The target is the Ras-associating domain of human diacylglycerol kinase theta.

Target sequence: AQEVLKIYPGWLKVGVAYVSVRVTPKSTARSVVLEVLPLLGRQAESPESFQLVEVAMGCRHVQRTMLMDEQPLLDRLQDIRQMSVRQVSQTRFYVAESRD

Starting antibody Fv, with each chain numbered sequentially: VH: QVQLVQSGAEVKKPGSSVKVSCKASGYTFEDYAISWVRQAPGQGLEYLGYIYPGISYTNYNDKFKGRVTITADKSTSTAYMELSSLRSEDTAVYYCARGIFSPPKGGIDVWGQGTMVTVSS VL: DVVMTQSPLSLPVTLGQPASISCRSSQSLTKSNGNKFLYWFQQRPGQSPRRLIYKGSNRDSGVPDRFSGSGSGTDFTLKISRVEAEDVGVYYCMQSLRLPYTFGQGTKLEIK

Co-folded model of the target and the binder:
């Protein structure tokens, strides 16, 4: 499992390609959002406005998955790796505004 | 089933500190924020800050930064709020409340019973 | 901080009559995706606050259907269609868009 994960802000922060977050066995989708927001200068915005989104480049399309807040990230990375090693390199994690 | 139970009332002198506990049950403690809110007698609600126990992440209302410390003990599912340099205007009921950071509901949902803190000479 | 202003602050109501409480924020609480970061709480005498409405208009479980929330942007309203004796208490709006969370001053509902 990777200890450092790249988190992409998309258009939430212009001029920043990504930030790096250390992921441990206790890291969840929610905890990563909490750690990323200050790095983007957004610590005054409520974390409930944001989610972690997994974006995978599949065979014929882009698959977007809104991760549950409690999703353990090392477990998720292991799941992706078991599908294929290539898929790990074709999956990115974004912080995005929450949708209903 | 979700329950937050707080420590008992405190009477304190100005200049001292108080530490209020909040024991959580009925859910996975590490996955939800615990917020602290206070209410002076006959007054409204004022937010102090929160802790996300899973990684011990805190965020404080700047009005109280420097005087408030929020901690959590994951092994006992208990959050703590400590307020230092107490003044008479800190007399209030102090509540802990569970935060929900994810859709669909968000915000604050379950509140503790409150802990009266009286600061008098 | 986002300033939340409630009106009225005191609301005497005849039993069985409607009540309406207004909450105005200093900045919009509605995101472009339609999410409304506005909550209503009821505090009965001697009790902890209880959530009534989440996300502007959604009743929490166990909340009677005589309670309804509406509004968007900076203006939100809590309505009680027919006030009952158990509705006595103080009502607060809260915004959760920005930290710190902030509350309105409260509206004390009393039976005439």
């Amino acid at each position: 499992a990777q200890e450092v994960l790249k988190i992409y802000p998309g258009w939430l922060k212009v001029g920043v390609a990504y930030v790096s977050v250390r992921v441990t066995p206790k890291s969840t989708a929610r905890s990563v959002v909490l750690e990323v927001l200050p790095l983007l200068g957004r610590q005054a915005e409520s974390p409930e406005s944001f989610q972690l989104v997994e974006v995978a480049m599949g065979c014929r399309h882009v698959q977007r998955t809104m991760l549950m807040d409690e999703q353990p990230l090392l477990d998720r990375l292991q799941d992706i790796r078991q599908m294929s090693v290539r898929q790990v390199s074709q999956t990115r994690f974004y912080v995005a505004e929450s949708r209903d | 089933q979700v329950q937050l139970v707080q420590s008992g009332a405190e009477v304190k002198k100005p200049g001292s500190s108080v530490k209020v506990s909040c024991k959580a049950s009925g859910y996975t403690f590490e996955d939800y924020a615990i917020s602290w809110v206070r209410q002076a007698p006959g007054q409204g609600l004022e937010y102090l800050g929160y802790i996300y126990p899973g990684i011990s992440y805190t965020n404080y209302n700047d009005k109280f930064k420097g005087r408030v410390t929020i901690t959590a003990d994951k092994s006992t599912s208990t959050a703590y709020m400590e307020l230092s340099s107490l003044r008479s205007e800190d007399t209030a009921v102090y509540y802990c409340a569970r935060g929900i950071f994810s859709p669909p509901k968000g915000g604050i949902d379950v509140w503790g019973q409150g802990t009266m803190v009286t600061v008098s000479s | 901080d986002v300033v939340m202003t409630q009106s009225p602050l005191s609301l005497p109501v005849t039993l069985g009559q409607p009540a309406s409480i207004s909450c105005r924020s200093s900045q919009s609480l509605t995101k472009s995706n339609g999410n409304k970061f506005l909550y209503w709480f009821q505090q009965r005498p001697g009790q902890s606050p209880r959530r009534l409405i989440y996300k502007g208009s959604n009743r929490d479980s166990g909340v009677p259907d005589r309670f309804s929330g509406s509004g968007s942007g900076t203006d939100f309203t809590l309505k009680i269609s027919r006030v009952e004796a158990e509705d006595v208490g103080v009502y607060y709006c809260m915004q959760s868009l920005r930290l710190p969370y902030t509350f309105g001053q409260g509206t004390k509902l009393e039976i005439k």

All structures and binding outcomes described here come from computation, and none from experiment.

The first candidate carries light N35H + light S96K. Light N35, in CDR-L1, only grazes target S98, R99 and D100, while light S96, in CDR-L3, hydrogen-bonds to target S46 and E48. The pair is predicted to diminish binding. The histidine hydrogen-bonds to target D100 and the lysine forms a salt bridge with target E48, but heavy G107 and light Y39 lose their bonds to that glutamate. A long lysine may disrupt a polar network that suits serine, although neither edit is tested alone.

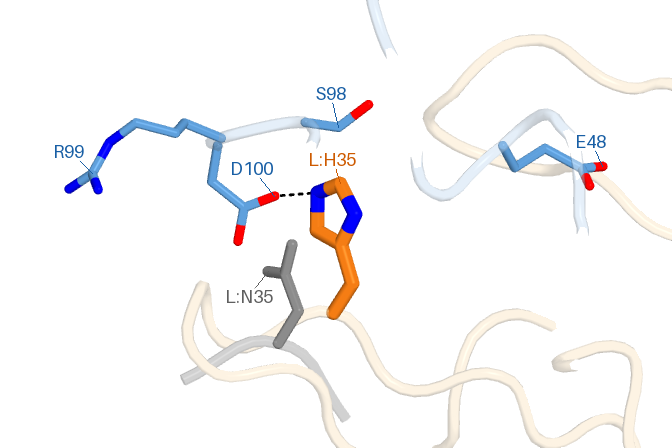
Light N35H beside target E48, S98, R99 and D100, with the old side chain in gray, the new one in orange and target residues in blue. Each close-up shows one of several predicted models, with close polar atoms joined by dashes; the text follows the consensus of the predictions, so the two can differ.

Heavy P103D replaces a CDR-H3 proline that lightly brushes target S98 and D100. This candidate is inferior to the starting design by the score. The aspartate finds no lasting partner, and light K31 loses its salt bridge with target E45. A negative charge probably fits poorly near the target's acidic end, and removing proline may also loosen the loop.

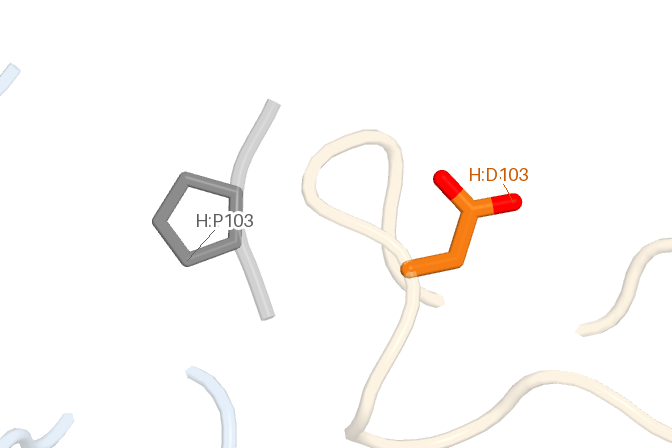
Heavy P103D, with the old binder laid onto the new pose and no target residue near enough to draw.

Heavy F101W enlarges a CDR-H3 residue that rests against target R30, P47 and E48 and hydrogen-bonds to R30 through its backbone. The edit is predicted to be harmful, though with some doubt. Tryptophan lies against target R30 and L34, giving up the backbone bond and the contacts with P47 and E48. The larger ring may be unable to sit where phenylalanine does.

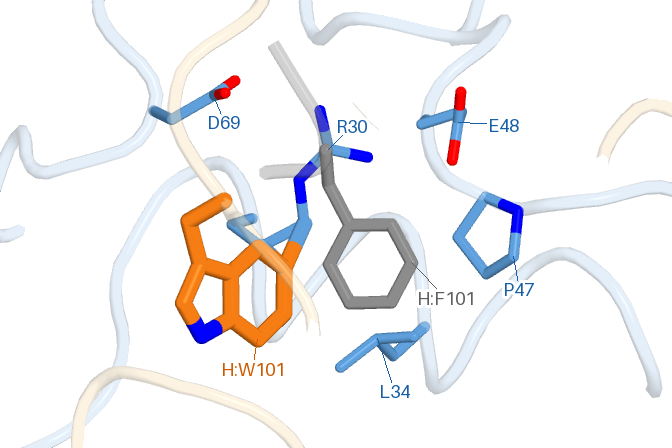
Heavy F101W among target R30, L34, P47, E48 and D69.

Heavy P103R puts a positive charge in place of the proline at the edge of target S98 and D100. Predicted binding is about the same, so the starting design remains the best so far. The arginine forms salt bridges with target D69 and E70 and a backbone hydrogen bond to D100, but it also approaches the positive target R30. That repulsion, together with lost bonds from light K31 to target E45 and light Y101 to target S46, may cancel the gains.

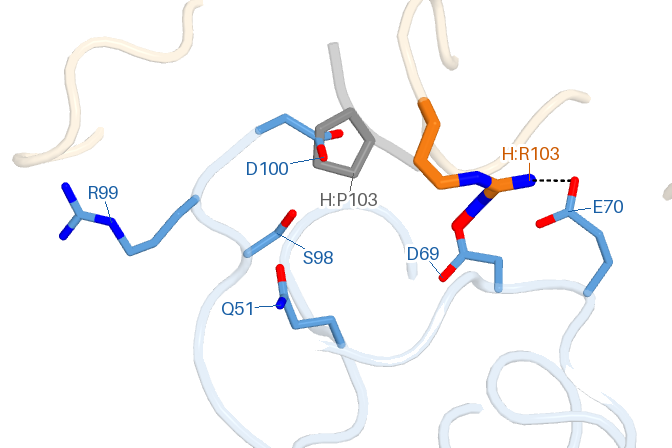
Heavy P103R with target Q51, D69, E70 and S98 to D100.

In CDR-H2, heavy I55T shortens a side chain that lies against S31 and E35 on a target helix. The edit is predicted to destabilize the complex. Threonine retains only a faint contact with target S31, which suggests that a smaller, more polar residue covers too little of the helix surface.

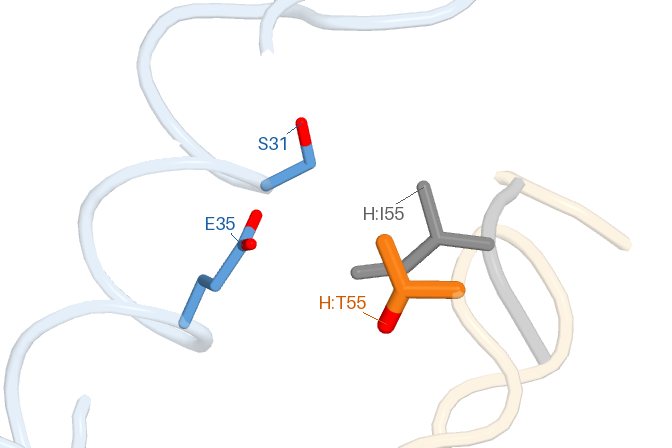
Heavy I55T next to target S31 and E35.

Heavy Y50D + heavy G106H alters two residues with marginal contacts, the CDR-H2 tyrosine near target L34 and P47 and the CDR-H3 glycine near target E48. Together they are predicted to diminish binding severely. The antibody can no longer be placed reliably on the target, so no new contacts can be assigned. Losing an aromatic ring or crowding a glycine site could distort the binding loops, but the two effects cannot be separated.

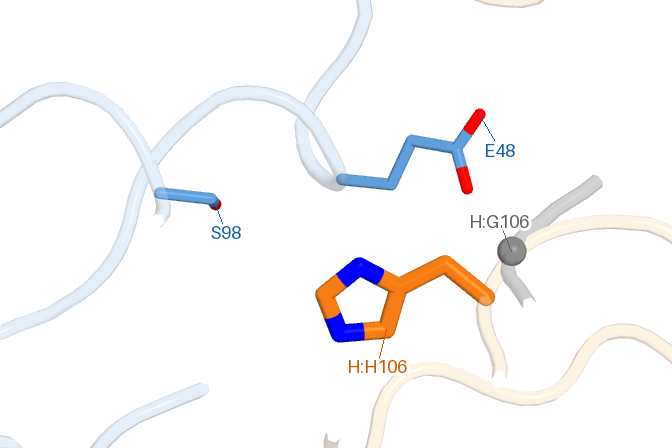
Heavy G106H with target E48 and S98.

The next candidate combines heavy D31N + light N35R. Heavy D31, in CDR-H1, scarcely reaches target E70, and light N35 skims target S98, R99 and D100. The combination is predicted to boost binding, and both edits are carried forward in the best design so far. The arginine forms salt bridges with target E48 and D100 and hydrogen-bonds to the E48 backbone, while heavy N31 stays at the fringe of target E70. A long, positive side chain between two acidic residues is a plausible explanation. Removing a negative charge near target E70 could also help, so neither edit can be credited alone.

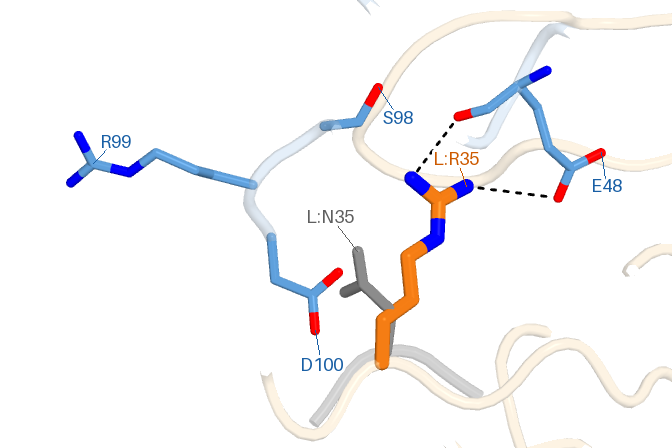
Light N35R with target E48, S98, R99 and D100.

Heavy I55L keeps the size of the isoleucine that contacts target S31 and E35 but moves its branch point. By the score, the candidate is inferior to the best design so far. Leucine keeps both contacts and adds target L34, yet heavy Y57 loses its own contact with L34, and light R35 loses its salt bridge with target D100. Since threonine also falls short, this site appears to need both the shape and the hydrophobic bulk of isoleucine.

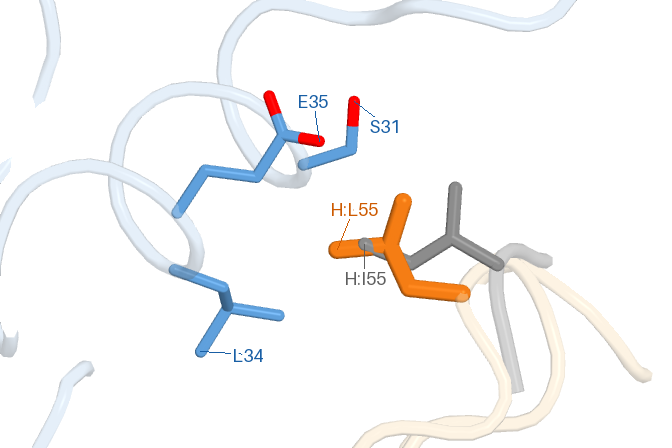
Heavy I55L beside target S31, L34 and E35.

Heavy Y32K + heavy G54D introduces charges in CDR-H1 and CDR-H2, at positions with no consistent target contact. The prediction is that the pair destabilizes the complex. The lysine only grazes target E70, and the aspartate does little more at target K26, T28 and S31. Heavy F101 meanwhile loses its packing against target R30 and L34, so the edits may disturb the neighboring loops without forming a compensating salt bridge.

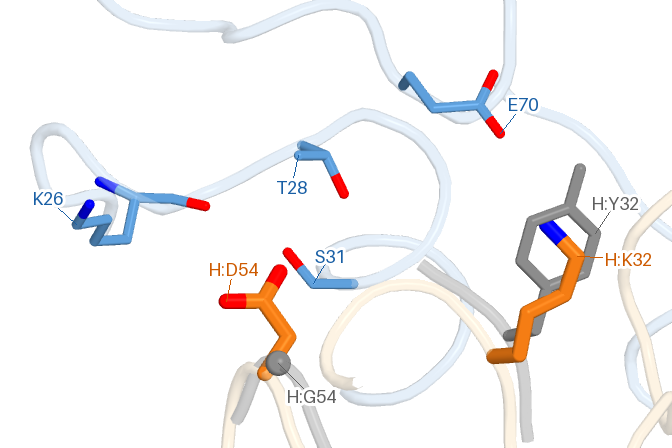
Heavy Y32K + heavy G54D with target K26, T28, S31 and E70.

Light K55N removes a CDR-L2 lysine that forms a salt bridge with target D100. The edit is predicted to be harmless, but it brings no gain and is not kept. Asparagine makes no persistent contact with the target. The lysine's bridge may be dispensable because light R35 serves the same acidic region, or a new bridge from heavy E30 to target K26 may offset it.

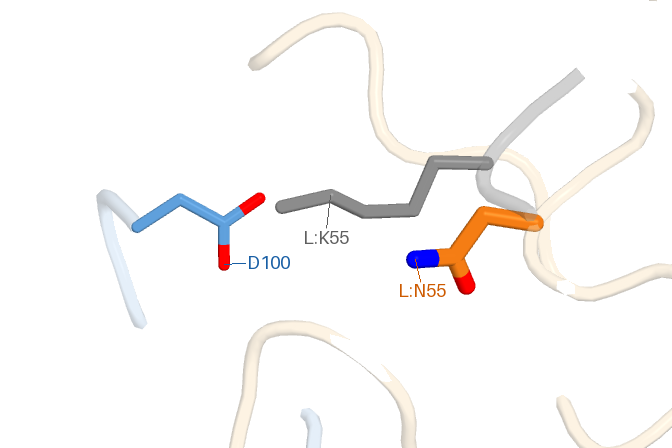
Light K55N near target D100.

Light L97R changes a CDR-L3 residue whose backbone hydrogen-bonds to the backbone of target S46. Binding is predicted to be essentially unchanged, and leucine stays. Arginine makes the same bond and adds no contact of its own. The position probably tolerates the swap because it engages the target through its main chain.

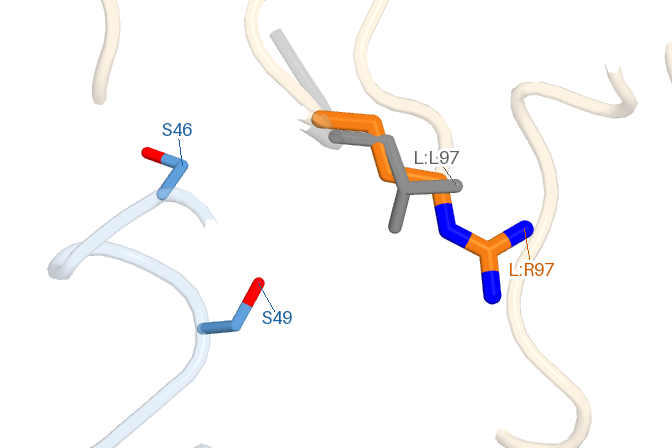
Light L97R with target S46 and S49.

Heavy E30D shortens an acidic CDR-H1 side chain that has no stable target partner in the best design so far. The edit is predicted to stabilize the complex and is carried forward. Aspartate likewise has no stable partner, and heavy S102 loses a hydrogen bond to target D69. The contacts do not explain the improvement.

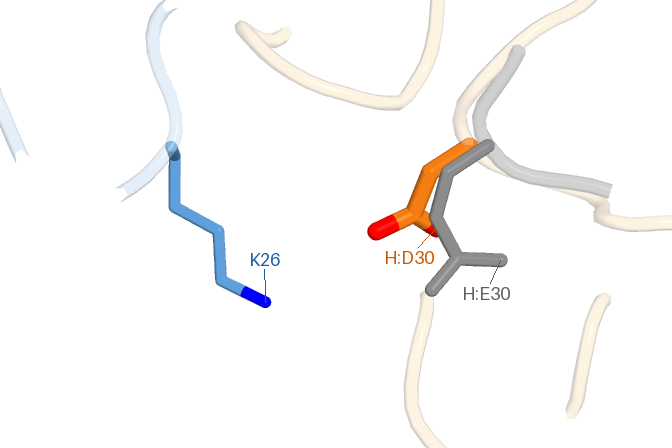
Heavy E30D with target K26.

Heavy D30E + heavy Y52I restores that glutamate and replaces a CDR-H2 tyrosine that spans target R30, S31 and L34. This candidate is far inferior by the score. The glutamate makes no lasting contact, and the isoleucine reaches only target R30. Nearby, heavy I55 loses target E35, and heavy F101 loses target L34 and P47. Reversing the previous edit presumably costs something, while the wider loss of packing suggests that the tyrosine ring helps seat the heavy chain on the helix. Heavy Y52I is not tested alone, however.

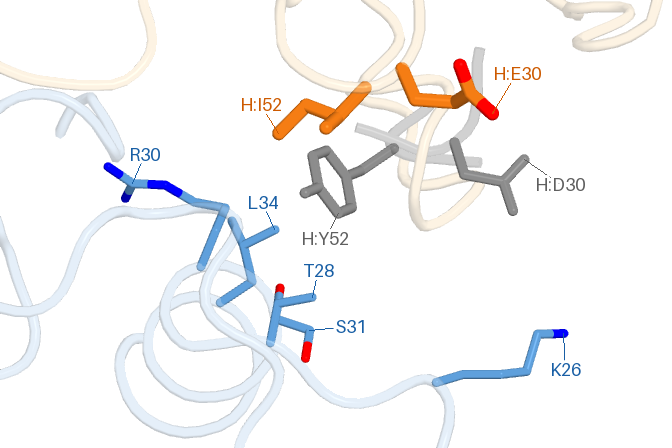
Heavy D30E + heavy Y52I with target K26, T28, R30, S31 and L34.

Heavy I55N + heavy G107K alters the isoleucine lying against target S31 and E35 and a CDR-H3 glycine whose backbone bonds to target E48. The pair is predicted to be very harmful. Asparagine touches target S31 and hydrogen-bonds to its backbone but no longer reaches E35, and the lysine has no regular contact. Heavy F101 also comes away from target R30, L34 and P47. A bulky replacement for glycine may reshape CDR-H3, adding to the likely cost of losing the isoleucine.

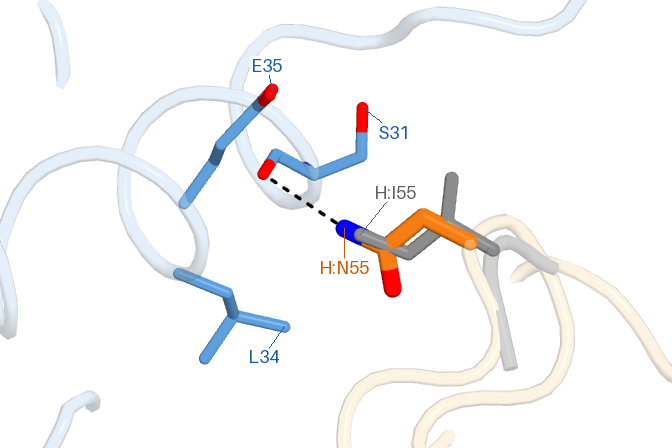
Heavy I55N beside target S31, L34 and E35.

Heavy G54D, now on its own, replaces a glycine that just brushes target K26. It is predicted to diminish binding. The aspartate again skims target K26, T28 and S31 without forming a salt bridge, and heavy Y52 loses contact with S31. Both candidates containing this edit fall behind, consistent with a CDR-H2 turn that accommodates glycine more readily than aspartate.

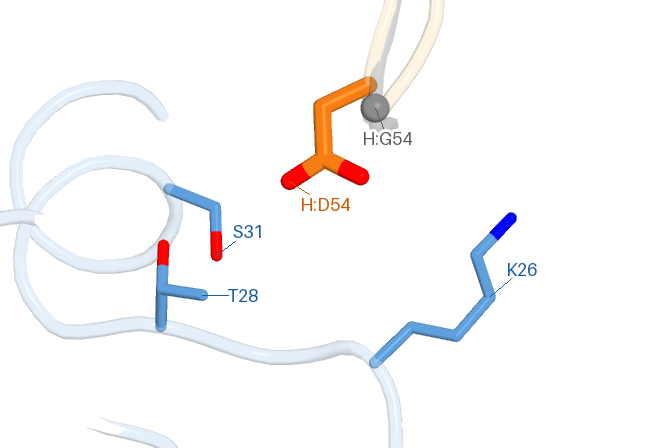
Heavy G54D with target K26, T28 and S31.

Heavy G99N adds a side chain at the base of CDR-H3, where the glycine has no sustained target contact. The edit is predicted to be helpful and is retained. Asparagine does not engage the target either, and heavy G107 loses its backbone bond to target E48. An effect on loop shape is possible, but the contacts offer no direct explanation.

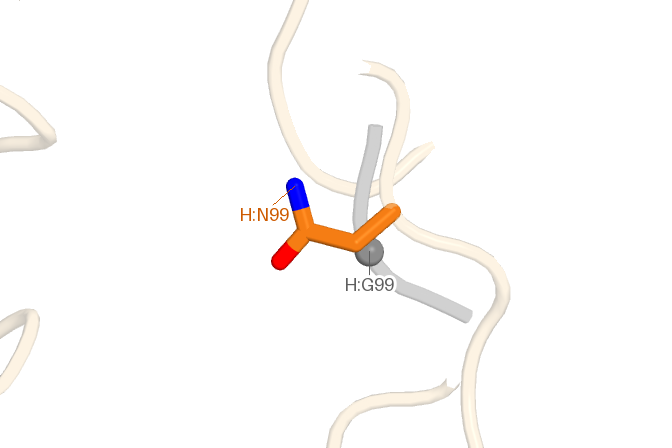
Heavy G99N, with no target residue close enough to be shown.

The best design overall carries heavy E30D + heavy D31N + heavy G99N + light N35R. It is far superior to the starting design by the score, and its interface is modelled with confidence.

Final sequence: VH: QVQLVQSGAEVKKPGSSVKVSCKASGYTFDNYAISWVRQAPGQGLEYLGYIYPGISYTNYNDKFKGRVTITADKSTSTAYMELSSLRSEDTAVYYCARNIFSPPKGGIDVWGQGTMVTVSS VL: DVVMTQSPLSLPVTLGQPASISCRSSQSLTKSNGRKFLYWFQQRPGQSPRRLIYKGSNRDSGVPDRFSGSGSGTDFTLKISRVEAEDVGVYYCMQSLRLPYTFGQGTKLEIK

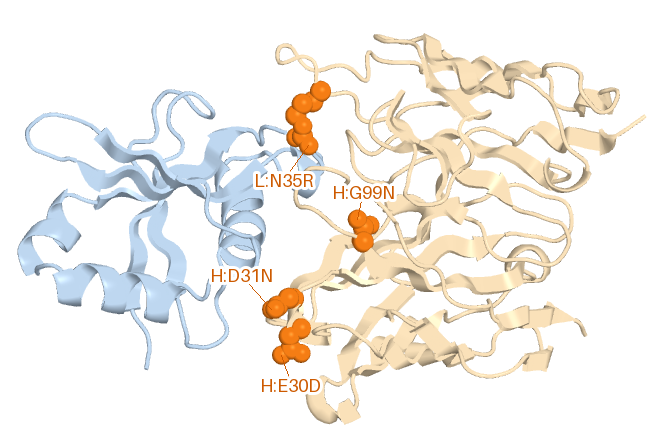
The whole final complex, with the target in pale blue, the antibody in pale orange and side chains that differ from the start as orange spheres.

The predictions favor a binder that covers the target helix from R30 to E35 with closely fitted aromatic and hydrophobic side chains. Heavy Y52, I55, Y57 and F101 supply this surface. Isoleucine is preferred to threonine or leucine at heavy 55, phenylalanine is probably preferred to tryptophan at heavy 101, and tyrosine appears worth keeping at heavy 52.

On the target's acidic side, the predictions favor short polar contacts flanked by positive charges. Light Y39 and S96 hydrogen-bond to target E48, while the backbones of light L97 and L99 pair with target S46 and A44. Light K31 bridges to target E45 and E97, and light R35, introduced together with heavy N31, reaches target D100. Light 55 tolerates asparagine and light 97 tolerates arginine. Outside the direct contacts, aspartate at heavy 30 and asparagine at heavy 99 are favored for reasons that remain unclear.

The predictions argue against aspartate at heavy 54 or 103. With less certainty, because these edits occur only in pairs, they also argue against aspartate at heavy 50, lysine at light 96 and bulky replacements for heavy G106 or G107. A new salt bridge or packing contact is not enough to raise predicted affinity, and each should be weighed against the contacts lost around it.